# Substitutions in a nanobody against a bacterial Hsp90 activator homologue

The surface this nanobody covers combines hydrophobic strand and helix side chains with an acidic patch alongside. It belongs to a bacterial Activator of Hsp90 ATPase homologue 1/2-like C-terminal domain-containing protein. Every structure here, and every verdict on binding, is computed rather than measured.

The target sequence: MRSTINKTIVLPAKADQLFRMYLDADVHAAFTGAPARVSDVAGAPFEAFGGLLKGTMLSVIKPRLIVQSWRSVNFADDAPDSTLILSFSDEDGEGRIDLVHVDVPENDYQGVTGGWDSRYFEPWLSYLQNN

The starting nanobody, our first lead: QVQLQESGGGLVQAGGSLRLSCTTSGFTNGIGRISWFRQAPGEEREFVGAITVSSGSTYYADSVKGRFTISRDNAKNTFYLQMNSLKTEDTAVYYCAARLYLYRRSGTYDYWGQGTQVTVSS

A model of the two together, with the target as the first chain:
Amino acid sequence: MRSTINKTIVLPAKADQLFRMYLDADVHAAFTGAPARVSDVAGAPFEAFGGLLKGTMLSVIKPRLIVQSWRSVNFADDAPDSTLILSFSDEDGEGRIDLVHVDVPENDYQGVTGGWDSRYFEPWLSYLQNN
Amino acid sequence: QVQLQESGGGLVQAGGSLRLSCTTSGFTNGIGRISWFRQAPGEEREFVGAITVSSGSTYYADSVKGRFTISRDNAKNTFYLQMNSLKTEDTAVYYCAARLYLYRRSGTYDYWGQGTQVTVSS
């Protein structure tokens, strides 16, 4: 069984800043607190948390949309990657991210759902408020 | 977690001015937006205006644009609604509401005050 995660969040920065922060490996690592490998080049590899998350950048449309494949170490070795879609827009002078994460395997669904909050969005908010 | 308290309501003549306050307490660091709403008896709640906390940008309903101004105190725990050139149709209970960063909840606002009555006499 594979499921879709949907989230909408607002952060205290403009959408184009949030977009750049996600795609800048040093900034991505700074706000998540772990090593990252990411770029805006379609076909380039994506890694986060020192390799616990992996994937490929599939489409990057500045400053609006990121589509990438995505897997964690908890995916079965023969399971296909999930697909992550991040849509960036401004809302009332602040950045909004609409996350659609499709084909997440059942065994990792709860962990990935909670991880978006605890590993990405909560640290990202803290980073923005302190820097 | 977050508590909101409105004050400053009362009776005022048409053409007059009134300043409402919304005092925030609790976990205020997560507040991203403070909005003012109003509701007259038997009517649906109407958006009045909002301020984005990080930028200070303000937004207003067309019915109040140019007459109402939202601002924030230097201590960052009180938000004001300055209401000028008041009209009888501005008579309502006025509420402030807070929206937190990160999550969207049903109804778009996470916390609401109890309201303060504004009555504009002719």

## 1. G32->S and L102->R

Binder G32 grazes target E94, while binder L102 lies against target F121, E122 and L125 and pairs backbones with V10. Is a variant with G32->S and L102->R a poorer binder? Yes, it is predicted to be, and no reliable pose emerges. Arginine's charge probably suits this largely hydrophobic site badly, though serine may contribute.

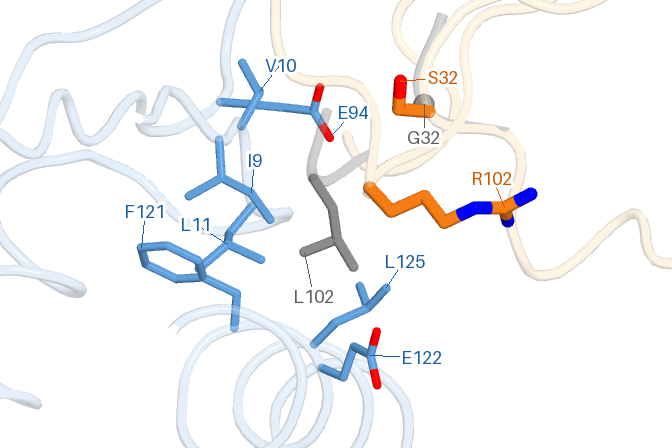
L102->R and G32->S near target V10, E94 and F121, with old side chains gray, new ones orange and target residues blue. Here and below, any dashes link polar atoms that lie close in one sampled model; only those that persist from model to model count as bonds in the text.

## 2. S54->R and R104->N

Binder S54 touches target P12 and hydrogen-bonds to E94; binder R104 touches target T8 and forms a salt bridge with E91. With S54->R and R104->N, is binding tightened or loosened? Loosened, by the look of the prediction. The pose is uncertain, but neutral asparagine cannot keep a salt bridge, which may explain the loss.

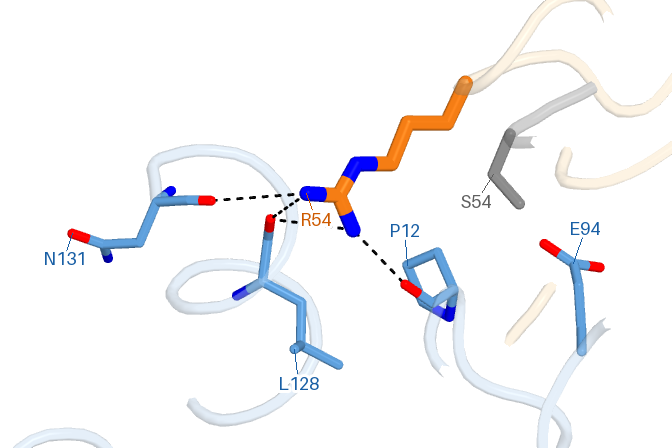
S54->R beside target P12 and E94.

## 3. S54->W and Y101->W

Like S54, binder Y101 contacts target P12 and hydrogen-bonds to E94, and it also covers V10, L11 and L125. Do S54->W and Y101->W disrupt association? Yes, predicted association is severely disrupted, with no dependable pose. Two tryptophans may be too bulky for this shared corner.

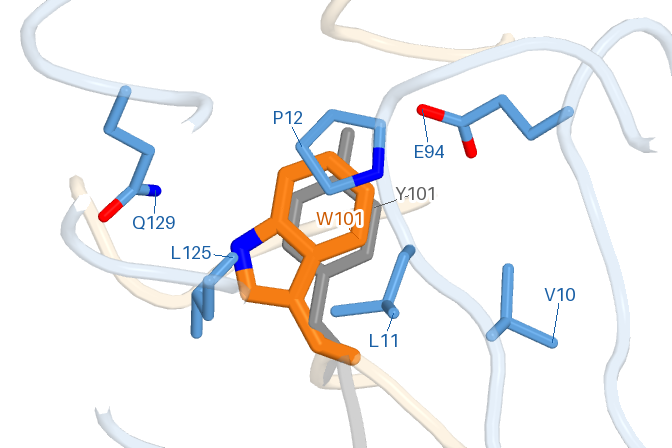
Y101->W, laid onto the earlier design's pose, among target V10, P12 and L125.

## 4. Y101->E and R104->K

This step replaces the ring lying over target V10 and the arginine paired with target E91. Do Y101->E and R104->K make a poorer binder than the current lead? Yes, a poorer one is predicted, and its placement is unclear. Lysine keeps the charge, so suspicion falls on glutamate, facing hydrophobic residues and the target's acidic E94.

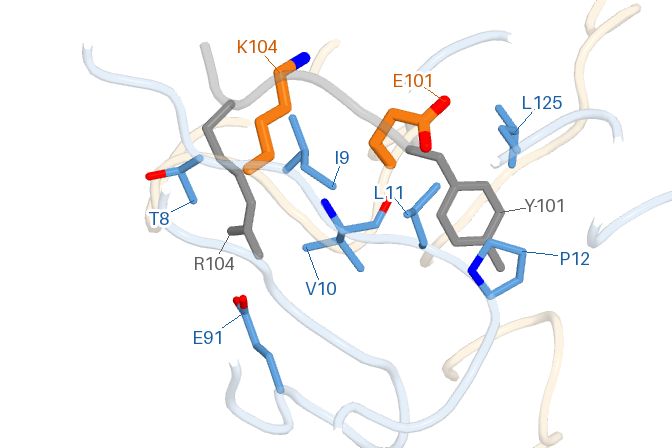
Y101->E and R104->K, laid onto the earlier design's pose, near target V10 and E91.

## 5. T52->L and G107->E

Binder T52 hydrogen-bonds to the backbone of target D92 and touches E94; binder G107 has no stable contact. With T52->L and G107->E, is binding tightened or loosened? Tightened, as modelled, and this becomes the current lead.

Leucine rests on target D92, and the backbone bond to target V10 passes from binder L102 to Y101. Binder S54 loses its hydrogen bond, and binder R99 its salt bridge to target D92. The interface may settle more comfortably, but neither substitution can claim sole credit.

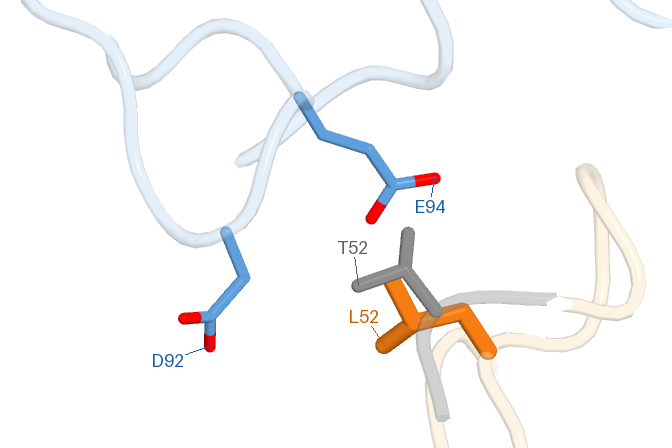
T52->L beside target D92 and E94.

## 6. V53->T and T108->G

Neither V53 nor T108 of the binder touches the target consistently. Do V53->T and T108->G disrupt association? No, predicted association is promoted, and both are carried forward. The new residues make no lasting contact either, so contacts leave the gain unexplained.

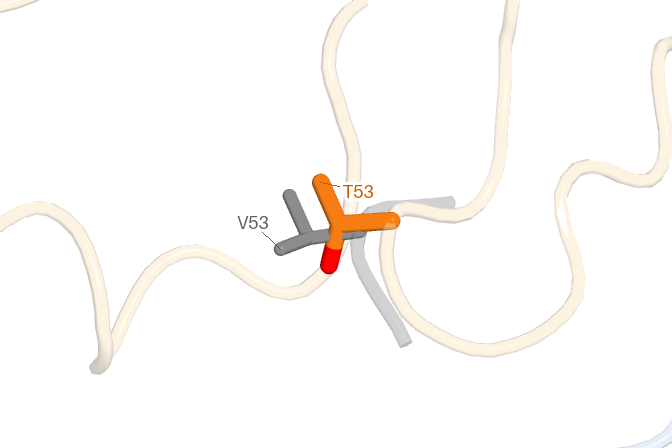
V53->T, with no target residue close enough to draw.

## 7. G32->Y and R99->H

Binder G32 skims target E94, and binder R99 forms a salt bridge with target E91. Is the variant with G32->Y and R99->H a poorer binder? Yes, far poorer by computation, without a trustworthy pose. Mostly neutral histidine probably forfeits the bridge, and tyrosine may crowd glycine's small space.

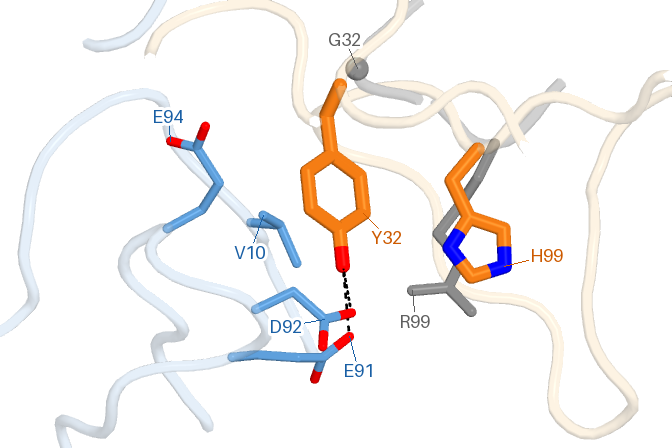
G32->Y and R99->H near target E91, D92 and E94.

## 8. L52->M and Y103->P

In the current lead, binder L52 touches target E94, while binder Y103 lies against target D117 and E122, hydrogen-bonding to the latter. Do L52->M and Y103->P tighten or loosen binding? The prediction is that they loosen it.

Methionine reaches target D92 and E94, but proline makes no stable contact. Binder Y101 loses its backbone bond and R104 its salt bridge, suggesting that proline distorts CDR3.

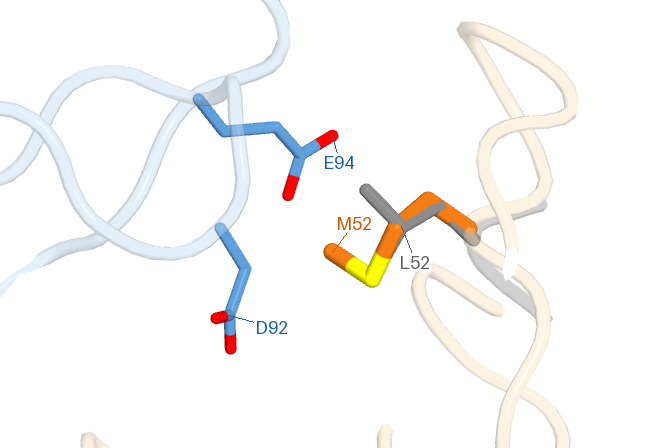
L52->M beside target D92 and E94.

## 9. N29->H and G32->N

Binder N29 makes a backbone hydrogen bond to target Q129, and binder G32 brushes target E94. Do N29->H and G32->N disrupt association? Yes, the computed disruption is large. No clear pose is available to explain it, though CDR1 may need a very small residue at 32.

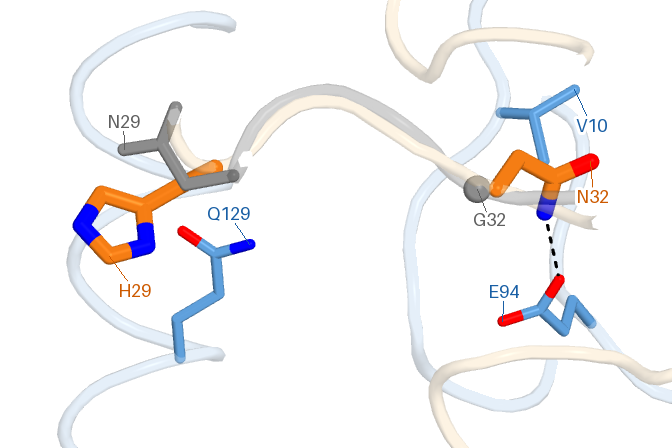
N29->H and G32->N near target V10, E94 and Q129.

## 10. N29->Y and L102->Y

Binder N29 bonds to target Q129, and binder L102 now nestles among target I9, F121, E122 and L125. Do N29->Y and L102->Y give a poorer binder? Yes, a much poorer one is expected, and it cannot be placed reliably. An aromatic ring may overfill leucine's site.

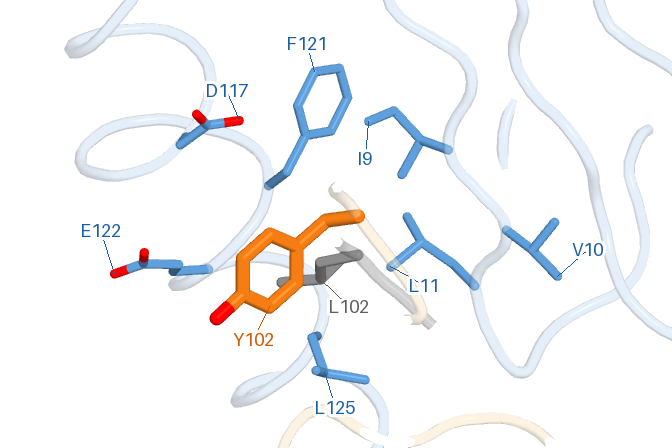
L102->Y among target I9, F121, E122 and L125.

## 11. L52->H and L102->V

Two binder leucines change here, one against target E94 and one in the hydrophobic site around target F121. With L52->H and L102->V, is binding tightened or loosened? Greatly loosened, the prediction suggests, leaving the pose unresolved. Valine may be too short for that site, although histidine could share the blame.

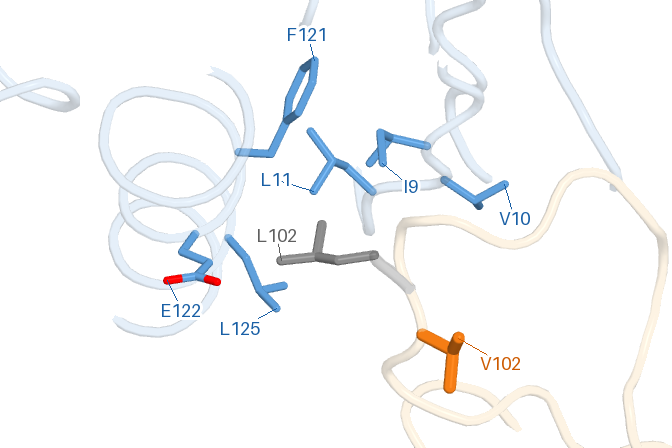
L102->V among target I9, F121 and L125.

## 12. Y59->F and Y103->H

Binder Y59 touches target D92 and hydrogen-bonds to its backbone; binder Y103 contacts target D117 and E122. Do Y59->F and Y103->H disrupt association? No, modelled association improves, making this the current lead.

Phenylalanine stays against target D92, while histidine only grazes target T8 and I9. Binder Y101 loses its packing against target E94, and binder R104 its salt bridge. These contacts do not account for the gain.

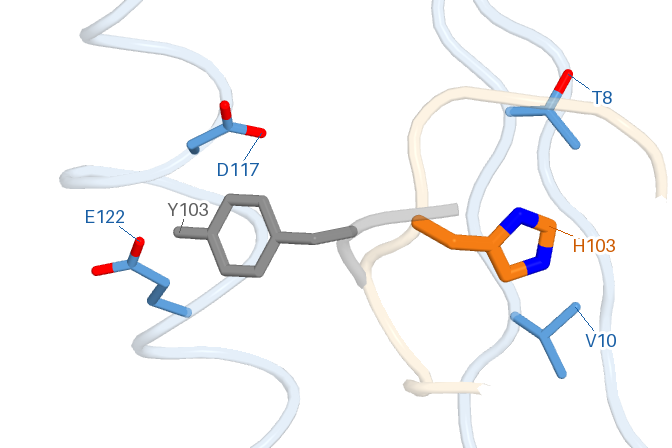
Y103->H with target T8, D117 and E122.

## 13. L52->T and H103->Y

Binder L52 now rests on target D92 and E94, and binder H103 skims target T8 and I9. Does restoring the starting residues, through L52->T and H103->Y, make a poorer binder? Yes, the predicted loss is large.

Threonine touches target E94 and tyrosine target D117. Binder S54 and Y101 regain contacts, but Y101 loses its backbone bond to target V10. That bond arrived in the step that introduced L52, so leucine may help support it.

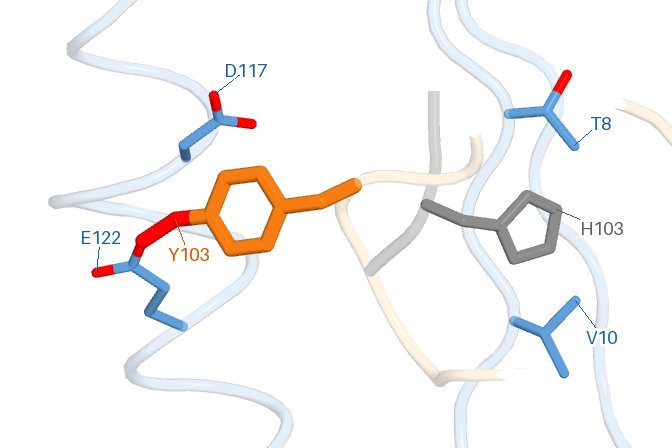
H103->Y with target T8, V10 and D117.

## 14. G32->A and H103->R

Binder G32 now lacks a stable contact, and H103 only brushes the target strand. With G32->A and H103->R, is binding tightened or loosened? Loosened, according to the calculation.

Alanine finds no steady partner, while arginine pairs backbones with target T8 and forms a salt bridge with E91. It also approaches target R96, and repulsion between these positive charges may outweigh the added bonds.

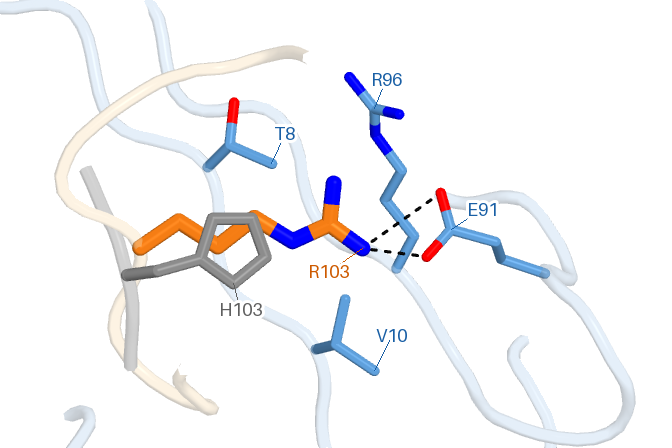
H103->R near target T8, E91 and R96.

## 15. F59->S and S106->Y

Binder F59 leans on target D92, and binder S106 just reaches target T8 and R96. Do F59->S and S106->Y disrupt association? Yes, they are predicted to. Neither replacement holds a contact, and binder R99 loses its salt bridge to target E91, plausibly weakening the grip on the acidic patch.

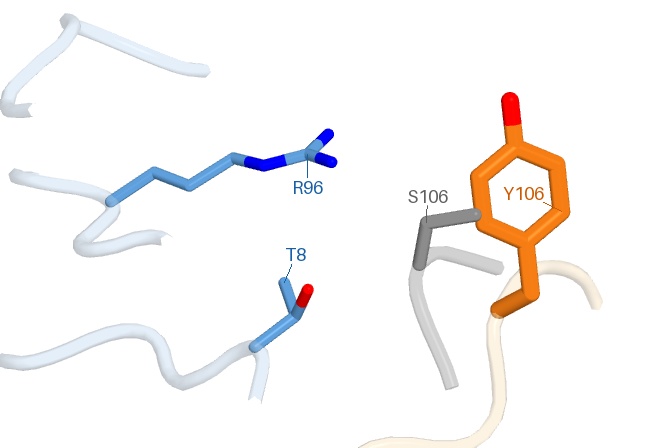
S106->Y near target T8 and R96.

## 16. N29->L and H103->L

Binder N29 bonds to target Q129, while binder H103 grazes target T8 and I9. Is the variant with N29->L and H103->L a poorer binder? Yes, as computed. Neither leucine engages the target steadily, and binder L102 loses target I9. These losses probably outweigh binder Y101's renewed contact with target E94.

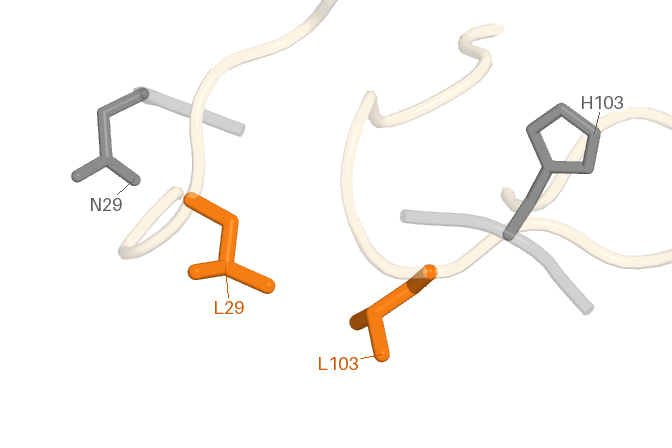
N29->L and H103->L, with the old binder laid onto the new pose and no target residue near enough to draw.

## 17. G30->S, G32->A and L102->I

Binder G30 and G32 have no lasting contacts; binder L102 sits against target I9, F121 and E122. With G30->S, G32->A and L102->I, is binding tightened or loosened? Tightened, by the look of the model, and all three enter the current lead.

Isoleucine keeps leucine's partners and adds target D117 and L125. Serine brushes target L125, and alanine target V10 and E94. Among other shifts, binder H103 gains a hydrogen bond to target D117. Isoleucine's branching may fit better, though its contribution is not isolated.

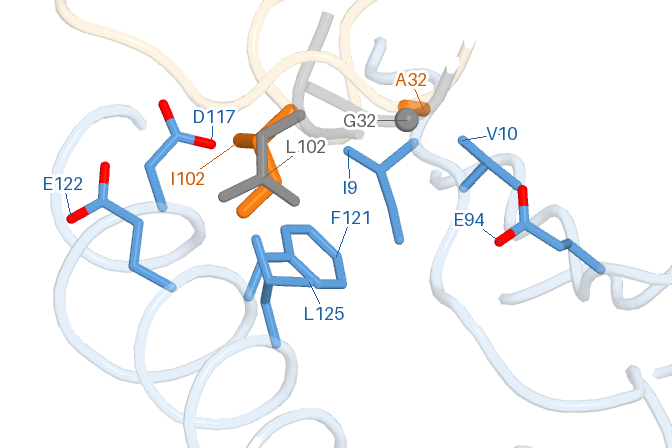
L102->I and G32->A near target I9, E94, D117, F121 and L125.

## 18. S54->K and F59->Y

Binder S54 rests on target P12, and binder F59 now only skims target D92. Do S54->K and F59->Y disrupt association? Yes, predicted association suffers badly.

Lysine still touches target P12, tyrosine hydrogen-bonds to the backbone of target D92, and binder Y101 gains a hydrogen bond to target E94. The contacts offer no explanation, though confining a long, charged lysine may be costly.

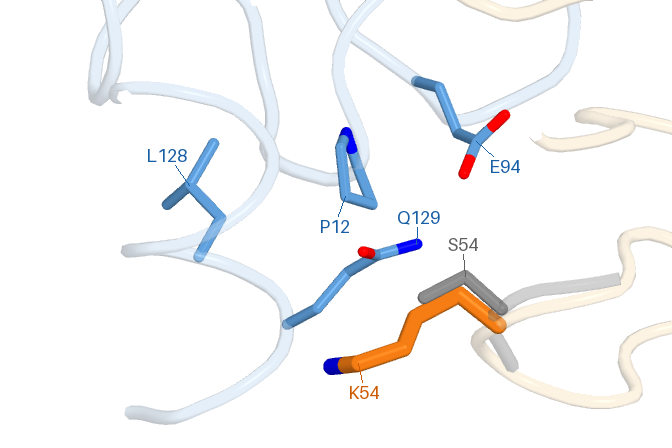
S54->K near target P12 and E94.

## What this target wants from a binder

The best design comes from step 17 and is predicted to bind far better than the start. It carries G30->S, G32->A, T52->L, V53->T, Y59->F, L102->I, Y103->H, G107->E and T108->G.

Its sequence: QVQLQESGGGLVQAGGSLRLSCTTSGFTNSIARISWFRQAPGEEREFVGAILTSSGSTFYADSVKGRFTISRDNAKNTFYLQMNSLKTEDTAVYYCAARLYIHRRSEGYDYWGQGTQVTVSS

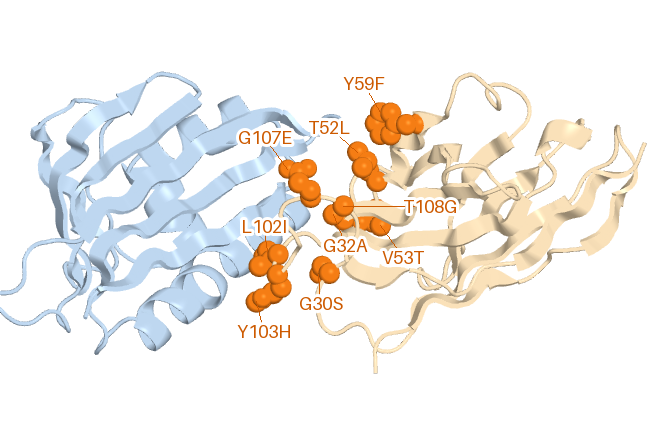
The final complex, with the target pale blue, the binder pale orange and side chains that differ from the start as orange spheres.

The predictions favor a hydrophobic centre in CDR3. Tyrosine at 101 covers target V10, L11, P12 and L125 and pairs backbones with V10, while isoleucine at 102 fits between target I9 and the helical surface around F121.

Around that centre, they favor complementary charges: binder R33 against target D92, binder R99 and R104 against target E91, and binder E107 against target R96. The preferred binder also has leucine at 52, small residues at 32 and 54, phenylalanine at 59, and histidine at 103, which in the final model hydrogen-bonds to target D117 and E122.

They disfavor variants with bulky residues at 32 or 54, a charged, aromatic or shorter residue at 102, or replacements for R99, Y101 or R104. Because substitutions always come in groups here, each preference is an inference, and extra hydrogen bonds alone do not ensure better predicted binding.